# Side-chain swaps in a minibinder against an ArsR family regulator

The target is a DNA-binding transcriptional regulator of the ArsR family from Sphingomonadaceae, and the sequence used may be one domain of the protein. The binding site is mostly helical and combines stretches near both ends of the chain, with charged residues among its hydrophobic ones.

Target sequence: MKNEMIAVVDRASAFLKALSGRSRFLLLCHLLDGEKSVGELARLTEARDTAVSQQLALLRREGMVAARRDGQMIFYTLASEEARQMLEAMYDLFYKQDAAEVQQVQEAIPA

The binder has 66 residues, forming two helices joined by a loop.

Starting binder sequence: SKRERLEAIFWALAWYEGYSWVLELAANDPGFPPMSPANRRRAEEEREEAAEEAEREIRKFFEENA

Modelled complex:
């Protein structure tokens, strides 16, 4: 019971820590649609490969991402379904609009 | 079970804090696209629903231990 409670708290705490910074949030959001290499993530976040690699190493230790080696390249994916669900919901609030809302905006613009 | 109840409480609180955080970002971080009014309302509703879920689960936890 105590150990199980600590594990739940640790998982929720790790997720909230991952959201503690803008760059970490956006980095994780770019993993929502599939695995990506350090180079791809660096381009998408407009950051240096080394900065992204350092953030990913931290996130991997926290259990938020997993790494897969393919030859000389390393690909990262989200390792937590709970984190994936929360990230997807929060990403959608910024980057996806309700179809009805988009239609309302279009109808409000005089033609 | 007590474990299942505690897990439900903690994840409801995590969702509450997550929605609180993105609402703060939308208000204060110009690097993010503006949150539409509909999405802001949705985030606020989801945050309230998470708080209500946490309250319900906390109440049930203490009823089981009364």
């Amino acid at each position: 019971m105590k150990n199980e409670m600590i594990a739940v708290v640790d998982r929720a705490s790790a997720f909230l820590k991952a959201l503690s910074g803008r760059s970490r949030f956006l980095l994780l959001c770019h993993l929502l649609d599939g695995e990506k290499s350090v180079g791809e993530l660096a381009r998408l976040t407009e950051a240096r490969d080394t900065a992204v690699s350092q953030q990913l190493a931290l996130l991997r230790r926290e259990g938020m991402v997993a790494a897969r080696r393919d030859g000389q390249m390393i690909f990262y994916t989200l390792a937590s379904e709970e984190a994936r669900q929360m990230l997807e919901a929060m990403y959608d609030l910024f980057y996806k609009q309700d179809a009805a809302e988009v239609q309302q905006v279009q109808e409000a613009i005089p033609a | 079970s007590k474990r299942e109840r505690l897990e439900a409480i903690f994840w409801a609180l995590a969702w509450y804090e997550g929605y609180s955080w993105v609402l703060e970002l939308a208000a204060n971080d110009p690097g993010f696209p503006p949150m539409s009014p509909a999405n802001r309302r949705r985030a606020e509703e989801e945050r309230e629903e998470a708080a209500e879920e946490a309250e319900r689960e906390i109440r049930k936890f203490f009823e089981e231990n009364a």

All structures here are computed models of target and binder, and all outcomes are predictions drawn from them, not measurements. Each variant is built on and compared with the current lead, which is initially the starting design.

## Leu6Phe + Asn39Trp

Binder Leu6, in the first helix, rests against target Met5. Binder Asn39, in the second, touches target Leu93 and hydrogen-bonds to its backbone. Making both aromatic is predicted to be strongly deleterious. The variant cannot be placed reliably on the target, so its contacts are unknown. Tryptophan may be unable to reproduce the backbone bond of the small amide, although either swap could be responsible.

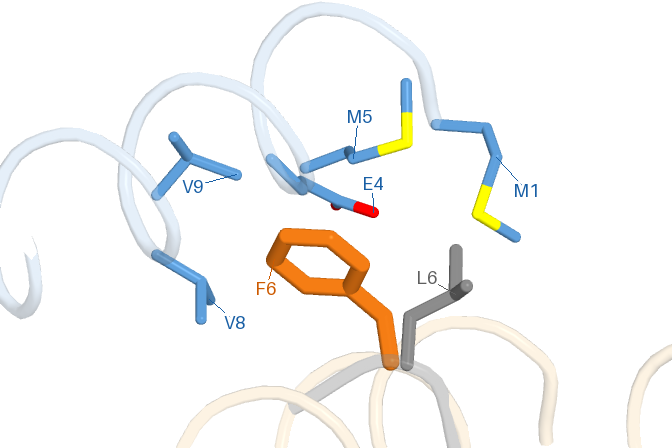
Leu6Phe is shown near target Glu4, Met5 and Val8, with the old side chain gray, the new one orange and target residues blue. Throughout, dashed lines are the polar contacts of just the one model drawn; some don't hold up in repeat predictions, and the text doesn't count them.

## Trp11Arg + Ala26Gly + Phe32Met

In the binder's first helix, Trp11 contacts target Ala12, Glu82 and Met86, and Ala26 meets target Phe94. Binder Phe32 reaches from the loop to target Arg22, Phe25, Leu26 and Phe94. The predicted effect is strongly deleterious, and no dependable bound arrangement emerges. Losing two aromatic side chains probably costs nonpolar packing, and glycine may loosen the helix, but these effects cannot be separated.

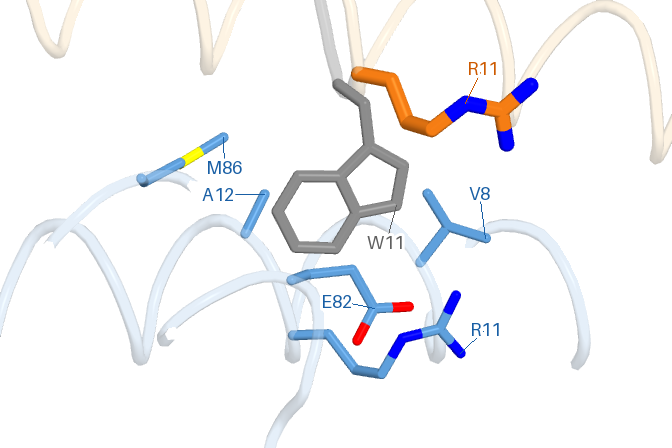
Trp11Arg is shown with target Ala12, Glu82 and Met86.

## Trp11Glu + Tyr19Trp

This variant puts an acid at binder Trp11, beside target Ala12, Glu82 and Met86, and enlarges binder Tyr19, a first-helix neighbor of target Leu93. Together the swaps are predicted to be highly deleterious. The binder's position becomes uncertain. A carboxylate near target Glu82 could be repelled, though the larger ring at position 19 may also fit poorly.

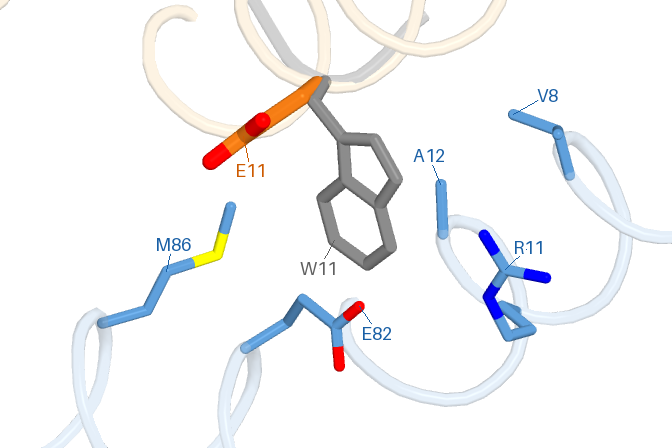
Trp11Glu appears among target Arg11, Ala12, Glu82 and Met86.

## Phe10Tyr

Binder Phe10, in the first helix, lies against target Val8 and Val9. Adding a hydroxyl to its ring is predicted to be strongly beneficial, and the variant becomes the current lead.

Tyr10 occupies a different patch, made of target Arg11, Ala12 and Phe15. Nearby, binder Leu6 moves from target Met5 to Glu4 and Val8, and binder Lys2 gains a salt bridge to target Glu4. Binder Glu7 and Trp21 lose contact with target Val8 and Phe25, respectively. Tyrosine keeps an aromatic face while adding a polar tip, which may favor this new seating of the helix on a partly charged surface.

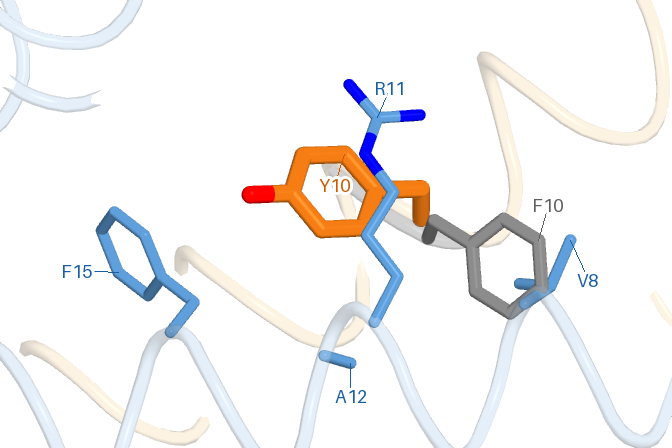
Phe10Tyr is shown with target Val8, Arg11, Ala12 and Phe15.

## Trp21Ser + Val22Leu

Late in the binder's first helix, Trp21 covers target Leu19, Ser20 and Gly21, while Val22 touches target Met90 and Phe94. Shrinking the first and enlarging the second is predicted to be severely deleterious. The model yields no trustworthy complex. Serine offers little of the indole's surface, and leucine may crowd its neighbors, so either could contribute.

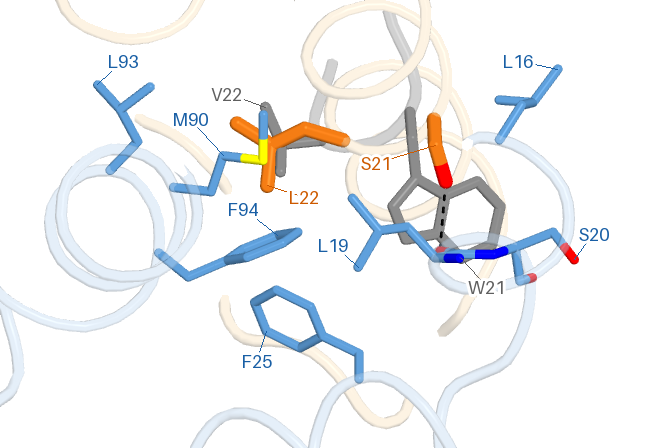
Trp21Ser and Val22Leu are shown near target Leu19, Ser20, Met90 and Phe94.

## Leu13Phe + Trp21Tyr + Asp29Tyr

Binder Leu13 touches target Ala12 from the first helix, and binder Trp21 lies along target Leu19 to Gly21. In the binder's loop, Asp29 forms a salt bridge with target Arg22. The combination is predicted to be strongly deleterious.

Phe13 adds target Val9, and Tyr21 reaches target Leu16 and Phe25 while hydrogen-bonding to the backbone of target Leu19 and Gly21. Tyr29 still touches target Arg22 but cannot pair with its charge, and the salt bridge from binder Glu7 to target Arg11 also disappears. The lost charge pairs may outweigh the added contacts.

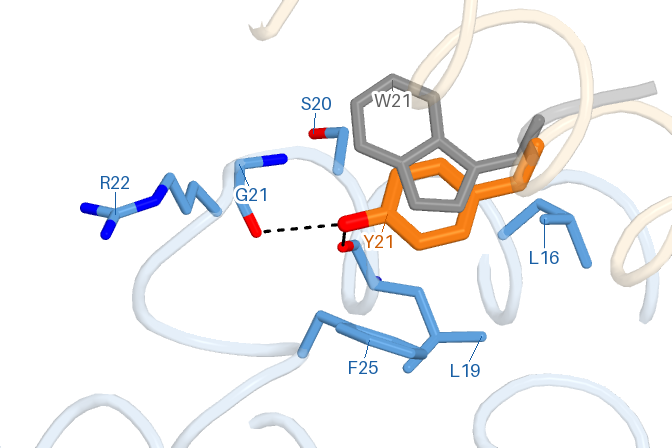
Trp21Tyr is shown beside target Leu16, Leu19, Ser20, Gly21 and Phe25.

## Glu46Arg

Binder Glu46, in the second helix, has no persistent partner on the target. Reversing its charge is predicted to be neutral, and the swap is not kept. Arg46 likewise makes no lasting contact, which probably explains the tolerance despite small rearrangements elsewhere.

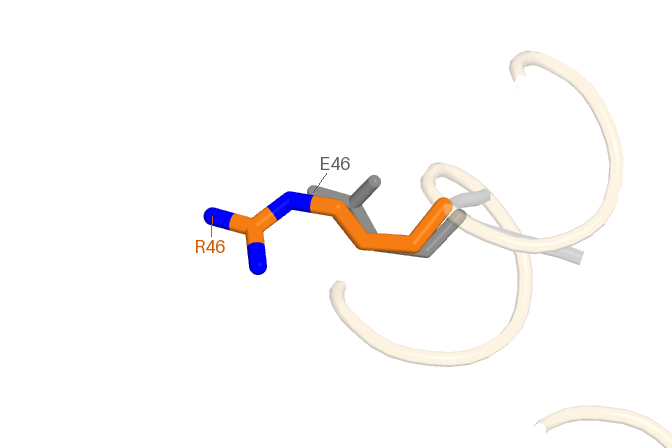
Glu46Arg is shown with no target residue near enough to draw.

## Leu13Met + Glu17Asp

Binder Leu13 and Glu17 sit one helical turn apart. Both touch target Ala12, and Glu17 also meets target Leu16. These conservative swaps are predicted to be deleterious. Met13 keeps target Ala12 and adds Val9, whereas Asp17 retains only target Leu16. The shorter acid may provide less nonpolar surface to this patch, though the flexibility of methionine could also carry a cost.

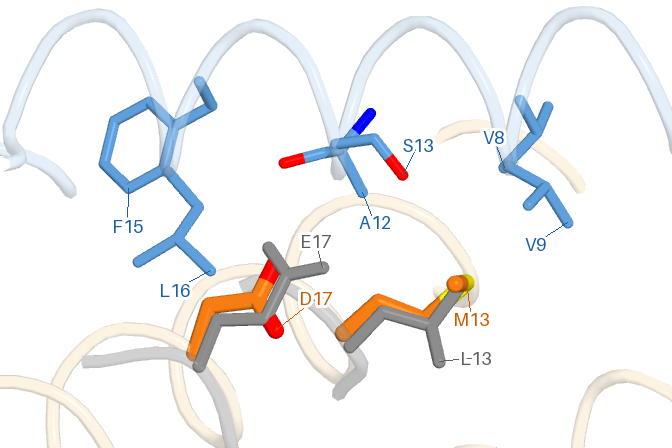
Leu13Met and Glu17Asp are shown with target Val9, Ala12 and Leu16.

## Asp29Leu

Here binder Asp29, the loop partner of target Arg22, is replaced alone by a nonpolar residue of similar shape. A strongly deleterious effect is predicted. Leu29 touches target Arg22 and Phe94, but the salt bridge is gone, and binder Leu25 loses target Phe25 and Phe94. As with tyrosine at this position, packing appears to be a poor substitute for a negative charge.

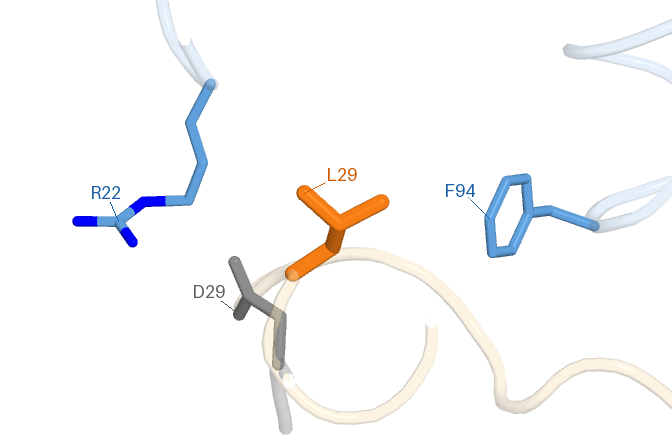
Asp29Leu is shown next to target Arg22 and Phe94.

## Met35Trp + Phe61Tyr

Binder Met35 contacts target Phe94 from the loop, and binder Phe61 contacts target Met5 from the second helix. This pair of swaps is predicted to be deleterious. Both new residues keep those partners and add hydrogen bonds, Trp35 to the backbone of target Leu93 and Tyr61 to target Glu4. Binder Tyr10 loses target Phe15, but the contact changes are mostly gains and do not explain the result.

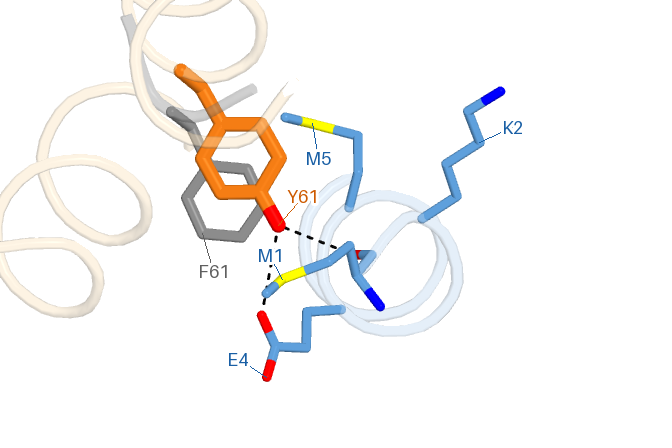
Phe61Tyr is shown with target Met1, Lys2, Glu4 and Met5.

## Ala14Lys + Glu17Leu + Val22Ala

Along the binder's first helix, Ala14 touches target Phe15, Glu17 touches target Ala12 and Leu16, and Val22 touches target Met90 and Phe94. The three swaps are jointly predicted to be beneficial, and all pass into the current lead.

Lys14 lies against target Phe15 and Met86 and forms a salt bridge with target Glu82. Leu17 keeps the same nonpolar partners without bringing a charge to them. Ala22 retains target Phe94, while binder Tyr19 picks up target Met90 and binder Trp21 gains target Leu16 and Phe25. Some contacts lapse, including that of binder Trp11 with target Met86. Better matching of charge and hydrophobicity is a plausible reason for the gain, but no single swap can be credited.

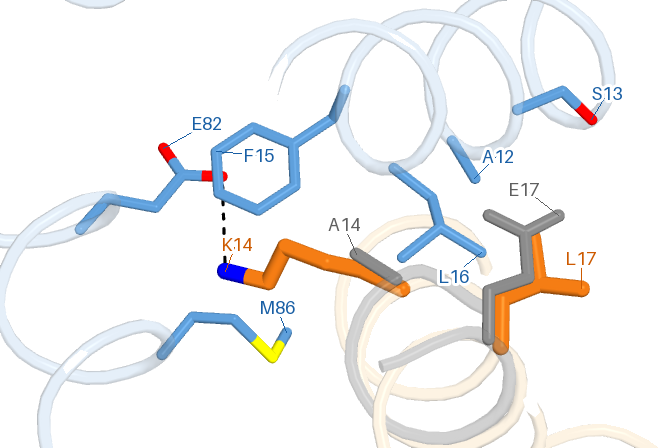
Ala14Lys and Glu17Leu are shown with target Ala12, Phe15, Leu16, Glu82 and Met86.

## Phe32Met

In the current lead, loop residue Phe32 sits among target Arg22, Phe25 and Phe94. On its own, the swap to methionine is predicted to be deleterious. Met32 reaches the same residues, so any difference at this site probably lies in the quality of packing. A flat, rigid ring may suit aromatic and guanidinium groups better than a flexible chain does.

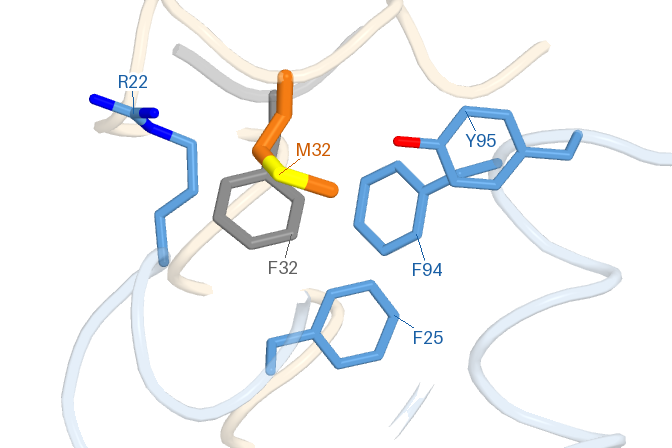
Phe32Met is shown among target Arg22, Phe25, Phe94 and Tyr95.

## Asn39His

Binder Asn39 now hydrogen-bonds to the backbone of target Leu93 and Lys96, and also rests against Leu93. Histidine here is predicted to be strongly deleterious, leaving the binding mode unresolved. Backbone hydrogen bonds demand precise distances and angles, which a ring probably cannot meet from this position. The earlier variant containing Asn39Trp is consistent with that reading.

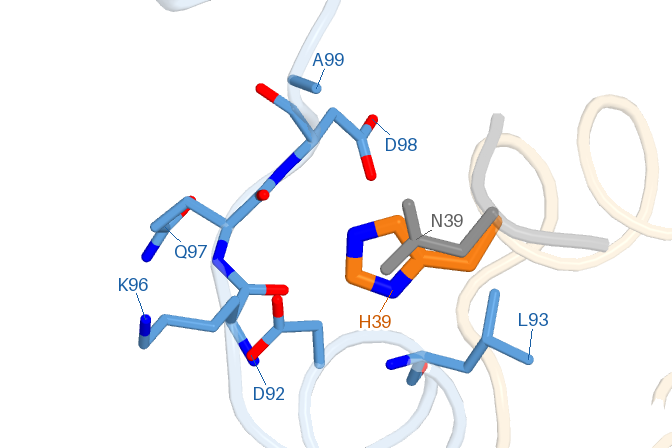
Asn39His is shown near target Asp92, Leu93 and Lys96.

## Leu6Met + Trp15Met

In the binder's first helix, Leu6 contacts target Glu4 and Val8, and Trp15 spans target Gln85, Met86 and Ala89. Placing methionine at both is predicted to be highly deleterious. Met6 preserves its partners, but Met15 only grazes target Met86. Loss of the broad indole surface is the likelier cause, although neither swap is tested alone.

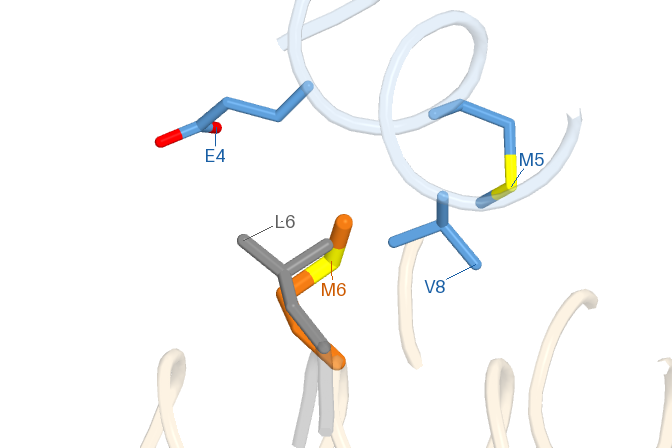
Leu6Met is shown with target Glu4, Met5 and Val8.

## Lys14Glu

Binder Lys14 runs past target Phe15 and Met86 and pairs with target Glu82. The charge reversal is predicted to be severely deleterious, and the binder has no well-defined placement. Glutamate would face another acid, probably turning attraction into repulsion. This supports a role for charge at position 14, without showing how much of the earlier gain comes from lysine.

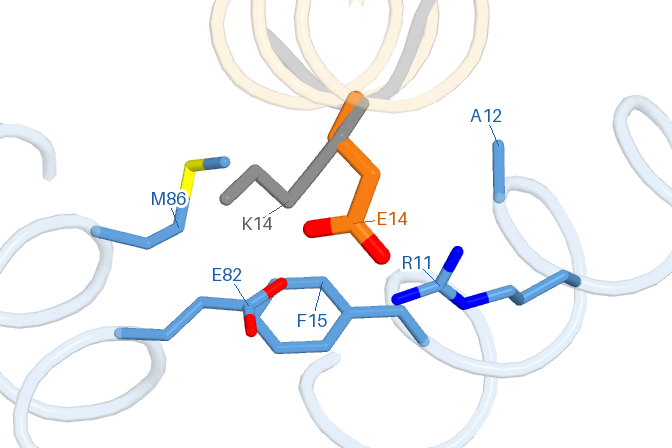
Lys14Glu is shown beside target Phe15, Glu82 and Met86.

## Glu4Ala + Phe32Met + Arg42Lys

Binder Glu4, in the first helix, makes no sustained target contact, while binder Phe32 meets target Arg22, Phe25 and Phe94. Binder Arg42, in the second helix, brushes target Asp92, Leu93 and Ala99. The prediction for this set is strongly deleterious.

Met32 keeps its partners, and neither Ala4 nor Lys42 engages the target consistently. The binder shifts, however, and its Lys14 loses the salt bridge to target Glu82. The penalty exceeds that of Phe32Met alone, suggesting that one or both peripheral swaps contribute.

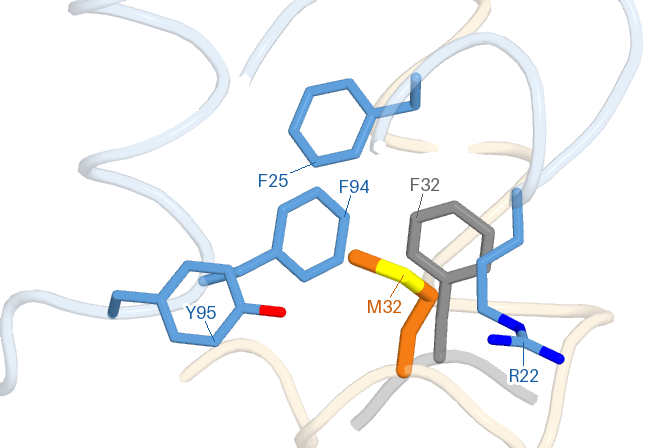
Phe32Met appears with target Arg22, Phe25, Phe94 and Tyr95.

## Phe62Tyr + Ala66Pro

Near the end of the second helix, binder Phe62 touches target Met1 and Met5, while the binder's last residue, Ala66, has no regular partner. The two swaps are predicted to be beneficial and are both kept.

Tyr62 contacts target Lys2 and Met5 and hydrogen-bonds to the backbone of that lysine. The backbone of Pro66 also bonds to target Lys2, while binder Trp21 loses target Leu16. The new bonds may secure the binder's tail against the target's amino terminus, though the share of each swap is unknown.

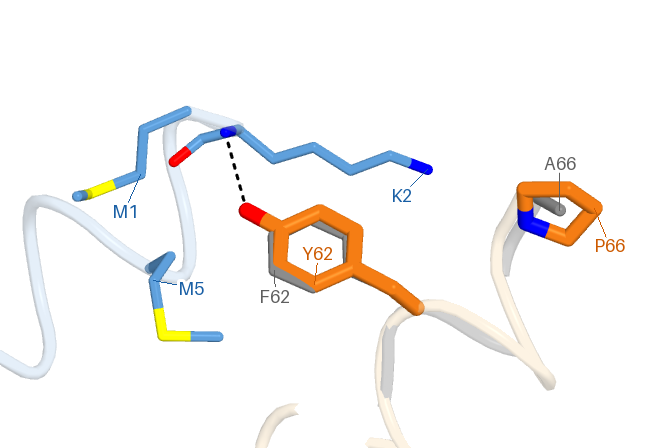
Phe62Tyr and Ala66Pro are shown with target Met1, Lys2 and Met5.

## The final design

The best design overall carries Phe10Tyr + Ala14Lys + Glu17Leu + Val22Ala + Phe62Tyr + Ala66Pro. Relative to the start, these swaps are predicted to be strongly beneficial, and the interface is modeled with confidence.

Final binder sequence: SKRERLEAIYWALKWYLGYSWALELAANDPGFPPMSPANRRRAEEEREEAAEEAEREIRKFYEENP

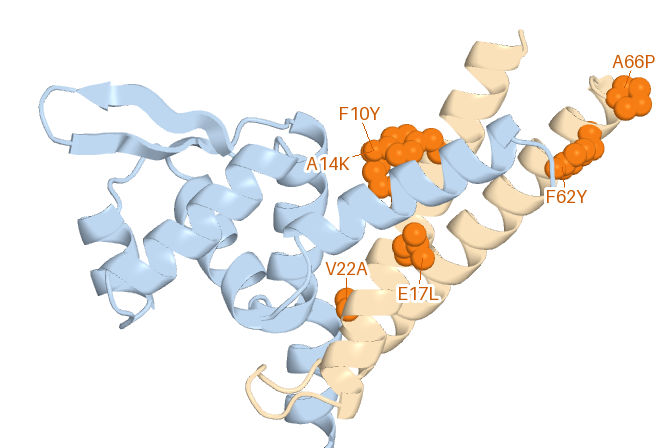
The whole final complex is shown with the target pale blue, the binder pale orange and the side chains that differ from the start as orange spheres.

## What the target wants from a binder

Along the binder's first helix, the predictions favor nonpolar packing combined with well-placed polar groups. The clearest gain is tyrosine at position 10, which in the final model lies against target Arg11 and Ala12 and hydrogen-bonds to target Glu82. Binder Lys14 pairs with the same acid. Evidence from combined swaps also favors tryptophan at binder positions 15 and 21, leucine at 17 and a small residue at 22.

In the binder's loop, the predictions prefer phenylalanine at 32, against target Phe25 and Phe94, and aspartate at 29, although its salt bridge to target Arg22 is not among the final contacts. Further along the binder, they favor asparagine at 39 for bonding to the target backbone around Leu93, and Tyr62 together with Pro66 beside target Lys2.

The predictions argue against an acid at binder position 14, a ring at 39, a hydrophobic replacement at 29, and trading the large interface aromatics for smaller or more flexible side chains. Added contacts alone are a poor guide, since several variants gain packing or hydrogen bonds and are still predicted to fare worse.